# Substitutions at the interface of an antibody Fv with 3-hydroxyisobutyrate dehydrogenase

A helical phenylalanine, contacted by both antibody chains, marks the site examined here on 3-hydroxyisobutyrate dehydrogenase from Leotiomyceta. Every structure and binding outcome described below comes from computation, and none from experiment.

Target sequence: MLGLSEAMLLGKRLGVDPQVLADIINNSTGRCWSSEINHPVPGVKARDSSPPAHRNYEGGFVTKLAHKDLALAVSAAKEANVPLAVARCVEETYRPLAKSKEFGDRDFSVIYEALDSLGFTGQSSKL

Starting design: VH: QVQLVQSGAEVKKPGASVKVSCKASGYTLTYDHMNWVRQAPRQGLEWMGMIGSSGGFKRYAQKFKDRVTMTRDTSTSTVYMELSSLRSEDTAVYYCARKDTSSDMGALDYWGQGTLVTVSS VL: DIVMTQTPLSLSVTPGQPASISCRSSESDGGFLGQIYFYWYLHKPGQPPQLLIYLVSNRASGVPDRFSGSGSGTDFTLKISRVEAEDVGVYYCMQHDLSSITFGGGTKVEIK

This is the structural model for those sequences.
Amino acid sequence: MLGLSEAMLLGKRLGVDPQVLADIINNSTGRCWSSEINHPVPGVKARDSSPPAHRNYEGGFVTKLAHKDLALAVSAAKEANVPLAVARCVEETYRPLAKSKEFGDRDFSVIYEALDSLGFTGQSSKL
Amino acid sequence: QVQLVQSGAEVKKPGASVKVSCKASGYTLTYDHMNWVRQAPRQGLEWMGMIGSSGGFKRYAQKFKDRVTMTRDTSTSTVYMELSSLRSEDTAVYYCARKDTSSDMGALDYWGQGTLVTVSS
Amino acid sequence: DIVMTQTPLSLSVTPGQPASISCRSSESDGGFLGQIYFYWYLHKPGQPPQLLIYLVSNRASGVPDRFSGSGSGTDFTLKISRVEAEDVGVYYCMQHDLSSITFGGGTKVEIK
Repeated sequence: MLGLSEAMLLGKRLGVDPQVLADIINNSTGRCWSSEINHPVPGVKARDSSPPAHRNYEGGFVTKLAHKDLALAVSAAKEANVPLAVARCVEETYRPLAKSKEFGDRDFSVIYEALDSLGFTGQSSKL
Repeated sequence: QVQLVQSGAEVKKPGASVKVSCKASGYTLTYDHMNWVRQAPRQGLEWMGMIGSSGGFKRYAQKFKDRVTMTRDTSTSTVYMELSSLRSEDTAVYYCARKDTSSDMGALDYWGQGTLVTVSS
Repeated sequence: DIVMTQTPLSLSVTPGQPASISCRSSESDGGFLGQIYFYWYLHKPGQPPQLLIYLVSNRASGVPDRFSGSGSGTDFTLKISRVEAEDVGVYYCMQHDLSSITFGGGTKVEIK
């Protein structure tokens, strides 16, 4: 979900038609359940034409539950001494959304709107 | 250059509705989130809500959730804020403000000129 | 809801002297993508609010270096090293959690 949302936002900011980009992703190595069934961009049509993003992200798999699952996975990885590069970042990215009254009860695809509300954040961490 | 031009001042009676427009120019409206902020006389700034770039994503402050509606017309590059069941305490200057997405600021950097709404009996 | 409490409510400053404004939030949002979304605005009569500080400590374009922001967790501070006549107005802190925005109650700065 997060990677798809970033790719769709990148395409949007570069002036790519979101429907064209979504079709390309769904015919390439980037295809996943999220891109076919639960697309995060409002108005984008895929295999499932009725994802939560078409109804203000209401319904679906709520962000606070998605974050709970991510937090459990991170905890299990710590116990098993498994290093996480991607999953740790995804848990950290979803954490503030899970705490938000407005995002926490919306489908986890709402991460797209959180990202779209910002400019470039590539060096946002302290150096 | 980005410009946000709001509709003119309005005088309303209690119980009426008001619809304030905010017309954007100098950029494509589909790339920005529009926010509404008001200031009552001798009071601070109060955020009312936002509408996303597609118009499909909306957020309203809890205080206004039952009375405010925000809409977007991309064909005219215009955002609307409608406040219903007006009370005397809704007398304020209403601002539209764009969230800047051209940098990493995430700030309300471009503001409209403000629209005075007066609610009087 | 997050409540933003500013202190002091008003400040009368001799020109050239320092000023300090504090803002406390009722809850830490923890940030997003390594950023804390905390801002300072100056509102002068007859003008829209002006951005001074973004993302806790960064000065907006055209803002003099006598303005500085700092803070973490729930406690944030705006400092003016040498107050000038043009700095008169009401200062607001602002925080957002990406979906909603909260302003502080404001601090009026006046010249003695």

Binder residues carry the prefix H: (heavy chain) or L: (light chain), and unprefixed residues belong to the target. Numbering is sequential along each chain.

In the starting model, that phenylalanine, Phe103, meets H:Phe57, H:Arg59, L:Leu98 and L:Ser99, and H:Arg59 also forms a salt bridge with Glu102. Nearby, L:Phe32 covers a hydrophobic patch that includes Leu97, Ala114, Leu115 and Leu118. Each variant is built on the running best, initially the starting design, and compared with it.

## 1. H:His33Ile

Isoleucine replaces H:His33, a CDR-H1 residue that rests against Ser117. The variant underperforms in silico and is set aside. No reliable complex emerges, so the new contacts are unknown. A purely hydrocarbon side chain may be a poor match for this polar part of the target, where histidine offers both a flat ring and hydrogen-bonding groups.

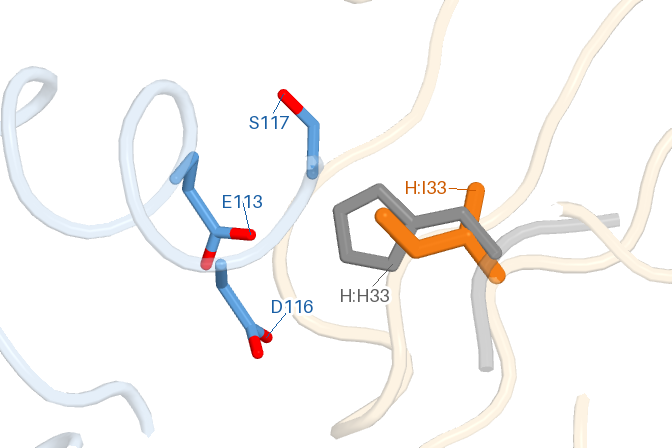
H:His33Ile, with the old side chain in gray, the new one in orange, and target residues Glu113, Asp116 and Ser117 in blue. Here and below, any dashes link polar atoms that lie close in one sampled model; some don't hold up in repeat predictions, and the text doesn't count them.

## 2. H:Phe57Glu and L:Gly31Ile

H:Phe57 in CDR-H2, which packs against Tyr57, Phe103 and Glu113, becomes glutamate, while L:Gly31 in CDR-L1, which grazes Pro96, becomes isoleucine. The pair is predicted to weaken binding and is not kept. The binder cannot be placed with confidence. Trading an aromatic ring for a negative charge near Glu113 is a plausible cause, but the effects of the two substitutions cannot be separated.

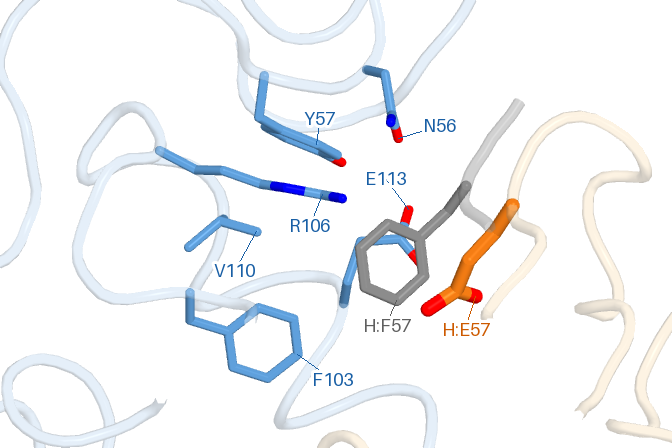
H:Phe57Glu among target residues Asn56, Tyr57, Phe103, Arg106, Val110 and Glu113.

## 3. H:Gly52Ser

Serine is introduced at H:Gly52, a CDR-H2 position with no consistent target contact. The result is a better predicted binder and becomes the running best. H:Ser52 only brushes Glu113, while L:Ser99 gains a hydrogen bond to the Lys101 backbone. The benefit may therefore be indirect, perhaps because serine restricts the loop more than glycine does.

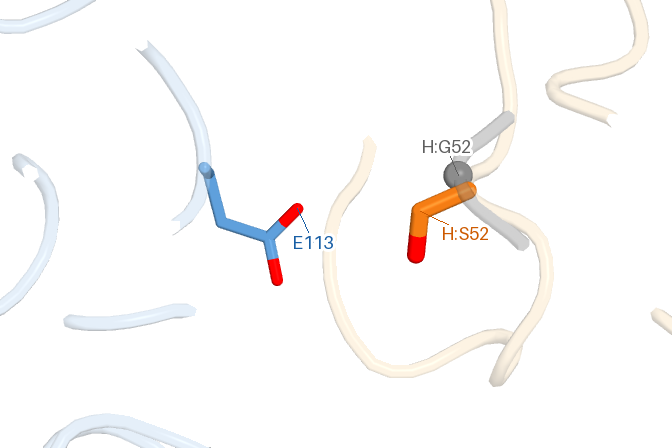
H:Gly52Ser beside target residue Glu113.

## 4. H:Ser103Tyr

In CDR-H3, H:Ser103 lightly touches Gly119 and Thr121 and is exchanged for tyrosine. This substitution is predicted to destabilize the complex greatly, and serine stays. The model finds no dependable arrangement of the partners. One reading is that the loop passes too close to the target here to accommodate a large ring.

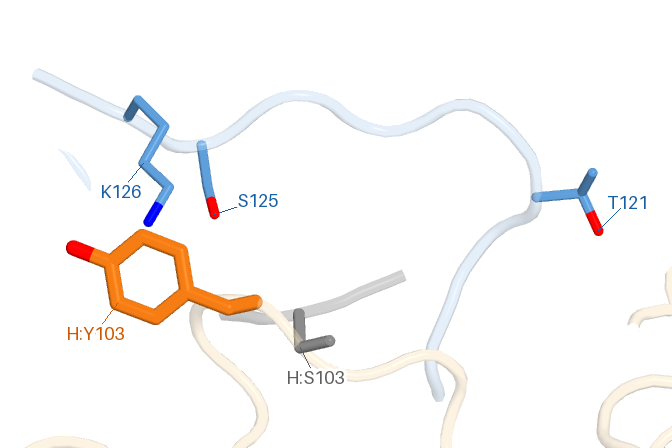
H:Ser103Tyr with target residues Thr121, Ser125 and Lys126.

## 5. L:Gly30Asp

L:Gly30 of CDR-L1, which has no regular partner on the target, becomes aspartate. Predicted binding is essentially unchanged, so the running best stands. The aspartate likewise makes no lasting contact, which probably explains why its charge is tolerated. Elsewhere, H:Tyr31 loses a hydrogen bond to the Arg13 backbone without evident cost.

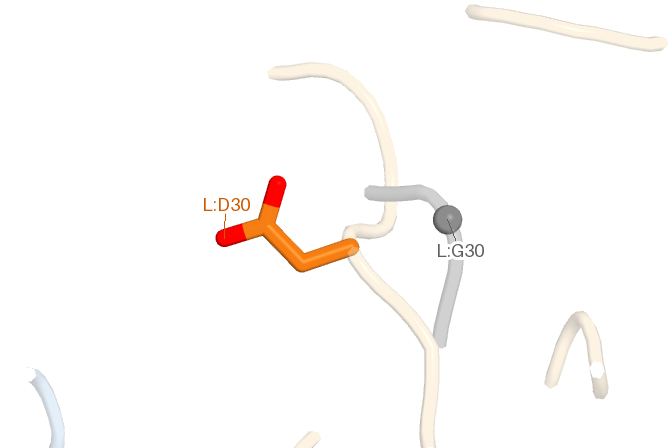
L:Gly30Asp, with no target residue near enough to be shown.

## 6. H:Phe57Met and H:Arg59His

Methionine replaces H:Phe57, which now lies against Tyr57, Phe103, Arg106, Val110 and Glu113, and histidine replaces H:Arg59, which contacts Glu102. This CDR-H2 variant is a poorer predicted binder and is dropped. Its geometry is too uncertain to assign contacts. Flexible methionine may fill the ring's space less well, and a shorter, mostly neutral histidine may suit Glu102 less than arginine does. Either or both could be responsible.

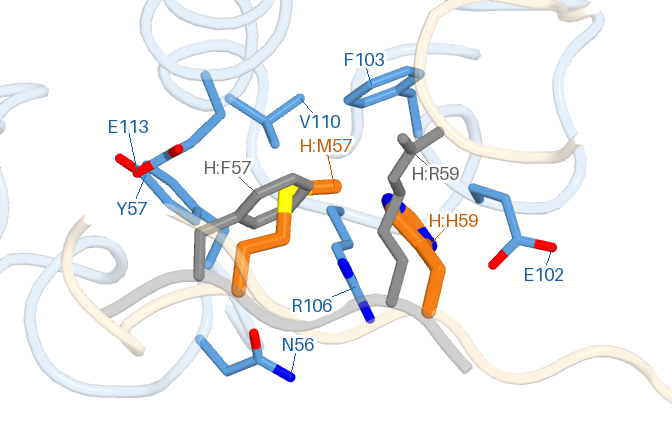
H:Phe57Met and H:Arg59His with target residues including Tyr57, Glu102, Phe103 and Glu113.

## 7. L:Asp97Ser

L:Asp97 in CDR-L3, in marginal contact with Leu118, is changed to serine. The variant outperforms the running best in silico and takes its place. Serine touches Leu118 just as lightly, but contacts shift elsewhere. H:Lys99 and H:Thr101 now pack against Phe120, and H:Asp104 hydrogen-bonds to Ser124. Hydrogen bonds are lost from H:Tyr31 to Arg13 and from L:Ser99 to Ser100 and Lys101. Removing a charge beside the hydrophobic patch may let the binder settle with CDR-H3 better engaged.

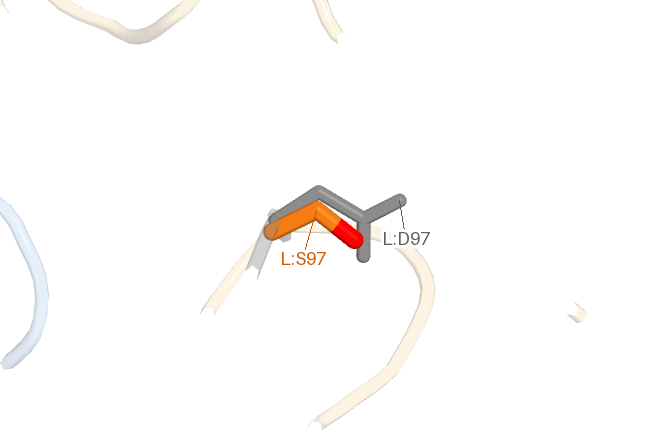
L:Asp97Ser, with no target residue within drawing distance.

## 8. H:Gly56Pro and H:Lys58Tyr

In CDR-H2, H:Gly56 skims Pro42, Ala53, Asn56 and Tyr57, and the H:Lys58 backbone hydrogen-bonds to Asn56 and Arg106. They become proline and tyrosine, respectively. Together the substitutions are predicted to destabilize the complex, and neither is carried forward.

Tyrosine retains the backbone bonds and adds packing against Asn56, while proline remains in light contact. However, hydrogen bonds disappear between H:Ser53 and Lys12, H:Asp104 and Ser124, and L:Leu98 and Ser100. Proline's rigidity or tyrosine's bulk may shift how the binder sits.

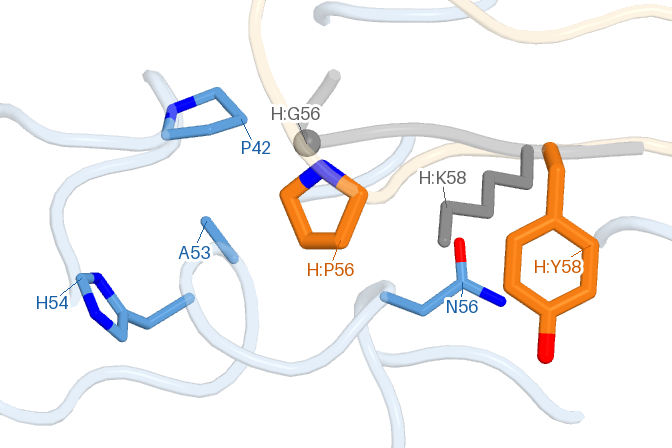
H:Gly56Pro and H:Lys58Tyr near target residues Pro42, Ala53, His54 and Asn56.

## 9. H:Asp104Gln

Glutamine replaces H:Asp104 of CDR-H3, which packs against Gly122 and Ser124 and hydrogen-bonds to the latter. The two designs perform about equally in silico, and aspartate is retained. Glutamine hydrogen-bonds to Thr121, pairs its backbone with that of Gly122, and lies against Gly122 and Gln123. One set of polar contacts appears to compensate for the other.

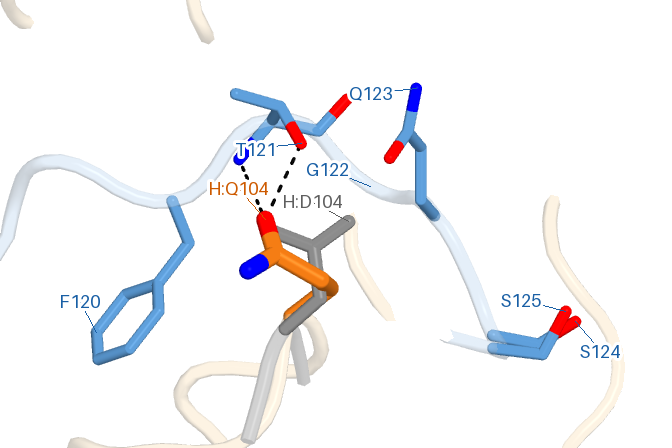
H:Asp104Gln alongside the target segment from Phe120 to Ser125.

## 10. H:Lys58Ser

H:Lys58, bonded through its backbone to Asn56 and Arg106, is shortened to serine. The substitution is predicted to be neutral and is not adopted. Both backbone interactions persist, and the hydroxyl adds a hydrogen bond to Asn56. This suggests that the position contributes mainly through its backbone and does not need a positive charge.

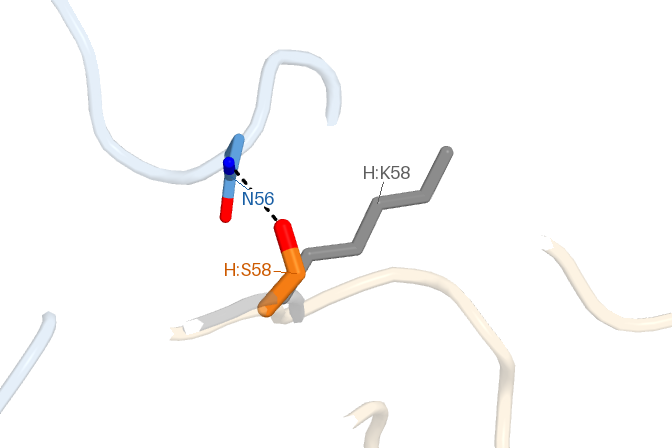
H:Lys58Ser next to target residue Asn56.

## 11. H:Ser53Trp and H:Lys58Asn

Tryptophan replaces H:Ser53, a CDR-H2 hydrogen-bond partner of Lys12, and asparagine replaces H:Lys58, whose backbone engages Asn56 and Arg106. Predicted binding stays about level, leaving the running best as it is.

Tryptophan finds no stable contact, and asparagine keeps only the backbone bond to Arg106. The bonds from H:Asp104 to Ser124 and L:Leu98 to Ser100 are also lost. New interactions may offset this: H:Ser54 takes over the bond to Lys12, and Glu102 gains a hydrogen bond with H:Gln62 and a salt bridge with H:Lys65.

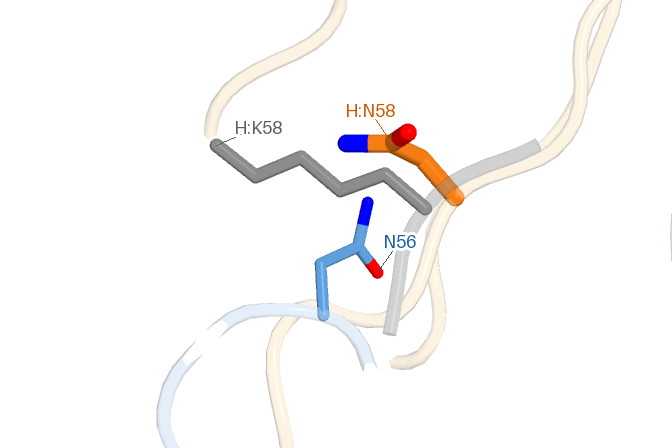
H:Lys58Asn next to target residue Asn56.

## 12. L:Tyr37Ile and L:His96Glu

L:Tyr37 in CDR-L1, which packs against Leu118 and Phe120 and hydrogen-bonds to their backbones, becomes isoleucine. L:His96 in CDR-L3, also against Leu118, becomes glutamate. The combination is predicted to strengthen binding, and both substitutions enter the running best.

Isoleucine contacts Thr121, and glutamate maintains the packing against Leu118. H:Arg59 regains its salt bridge with Glu102, H:Asp104 replaces H:Lys99 and H:Thr101 against Phe120, and L:Phe32 exchanges Pro96 for Gly119. Local contacts do not readily explain the gain, which may reflect this wider rearrangement and cannot be assigned to either substitution alone.

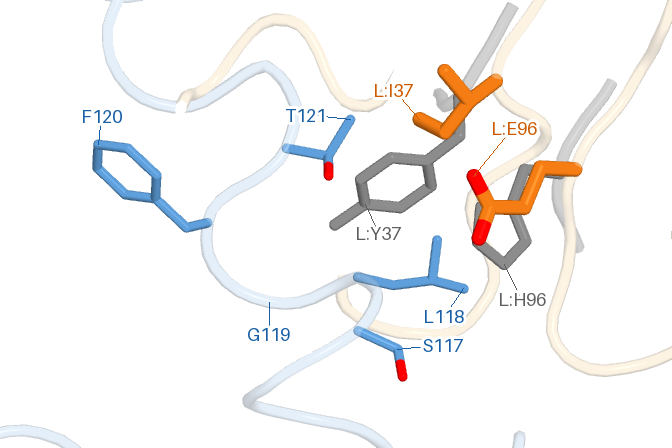
L:Tyr37Ile and L:His96Glu with the target segment from Ser117 to Thr121.

## 13. H:Gly106Ser

H:Gly106 in CDR-H3, just within reach of Thr121, becomes serine. No appreciable change in binding is predicted, and glycine remains. Serine makes only a glancing contact with Ser117, apparently too little to matter.

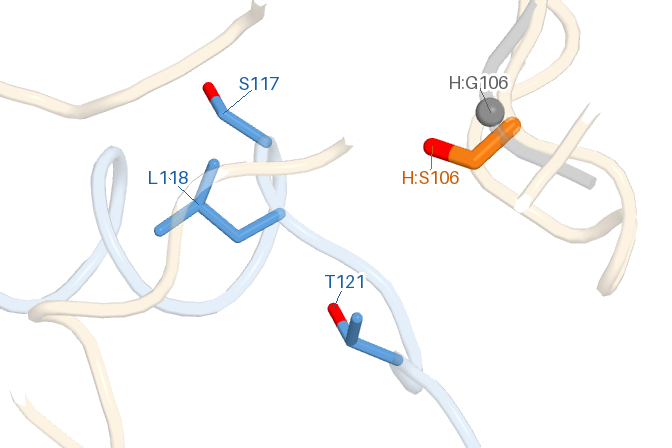
H:Gly106Ser with target residues Ser117, Leu118 and Thr121.

## 14. H:Met105Ser

Serine replaces the neighboring H:Met105, which also grazes Thr121. The variant is a comparable predicted binder and is not carried forward. The faint contact persists, suggesting that the long methionine side chain adds little to the interface.

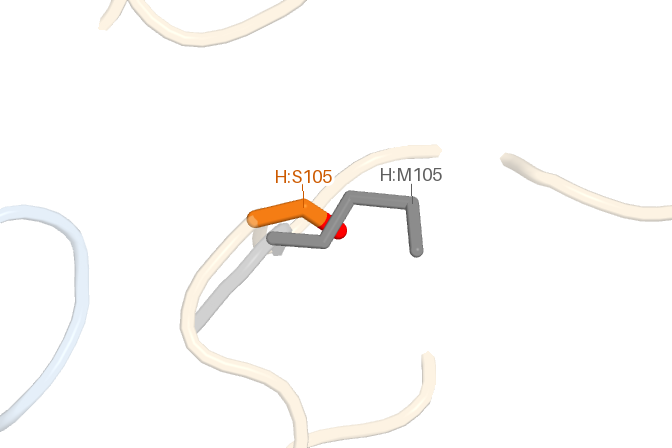
H:Met105Ser, with no target residue close enough to appear.

## The best design and what the target favors

The best design overall is variant 12, which carries H:Gly52Ser, L:Tyr37Ile, L:His96Glu and L:Asp97Ser. It far outperforms the starting design in silico, although its interface is modelled with only moderate confidence.

Final design: VH: QVQLVQSGAEVKKPGASVKVSCKASGYTLTYDHMNWVRQAPRQGLEWMGMISSSGGFKRYAQKFKDRVTMTRDTSTSTVYMELSSLRSEDTAVYYCARKDTSSDMGALDYWGQGTLVTVSS VL: DIVMTQTPLSLSVTPGQPASISCRSSESDGGFLGQIIFYWYLHKPGQPPQLLIYLVSNRASGVPDRFSGSGSGTDFTLKISRVEAEDVGVYYCMQESLSSITFGGGTKVEIK

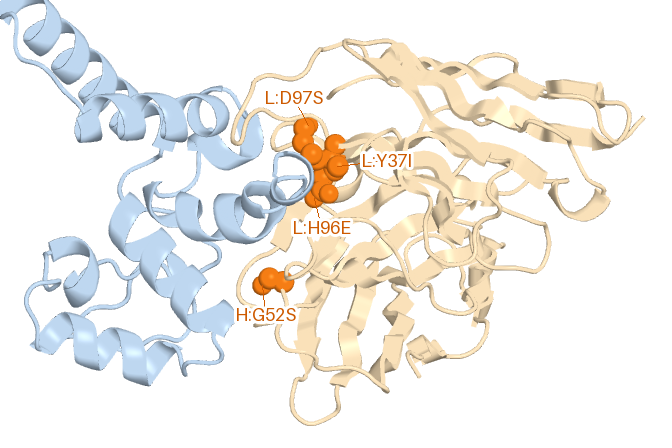
The final complex, with the target in pale blue, the binder in pale orange, and side chains that differ from the start as orange spheres.

Around Phe103, the predictions favor aromatic H:Phe57 together with positively charged H:Arg59 facing Glu102, although neither is varied alone. On the hydrophobic patch they favor nonpolar coverage, supplied by L:Phe32, L:Leu33 and L:Leu98. Near Leu118, they prefer neutral L:Ser97 to aspartate, and L:Ile37 with L:Glu96 as a pair. Among the polar positions, they favor H:His33, which hydrogen-bonds to Asp116 in the final model, and the small side chains of H:Ser52 and H:Ser103.

H:Lys58 appears to act through its backbone and tolerates serine, H:Asp104 tolerates glutamine, and the peripheral L:Gly30, H:Met105 and H:Gly106 accept the substitutions tried. The predictions disfavor aliphatic isoleucine in place of H:His33, the paired substitutions that remove the H:Phe57 ring, H:Gly56Pro combined with H:Lys58Tyr and, most strongly, a bulky tyrosine in place of H:Ser103.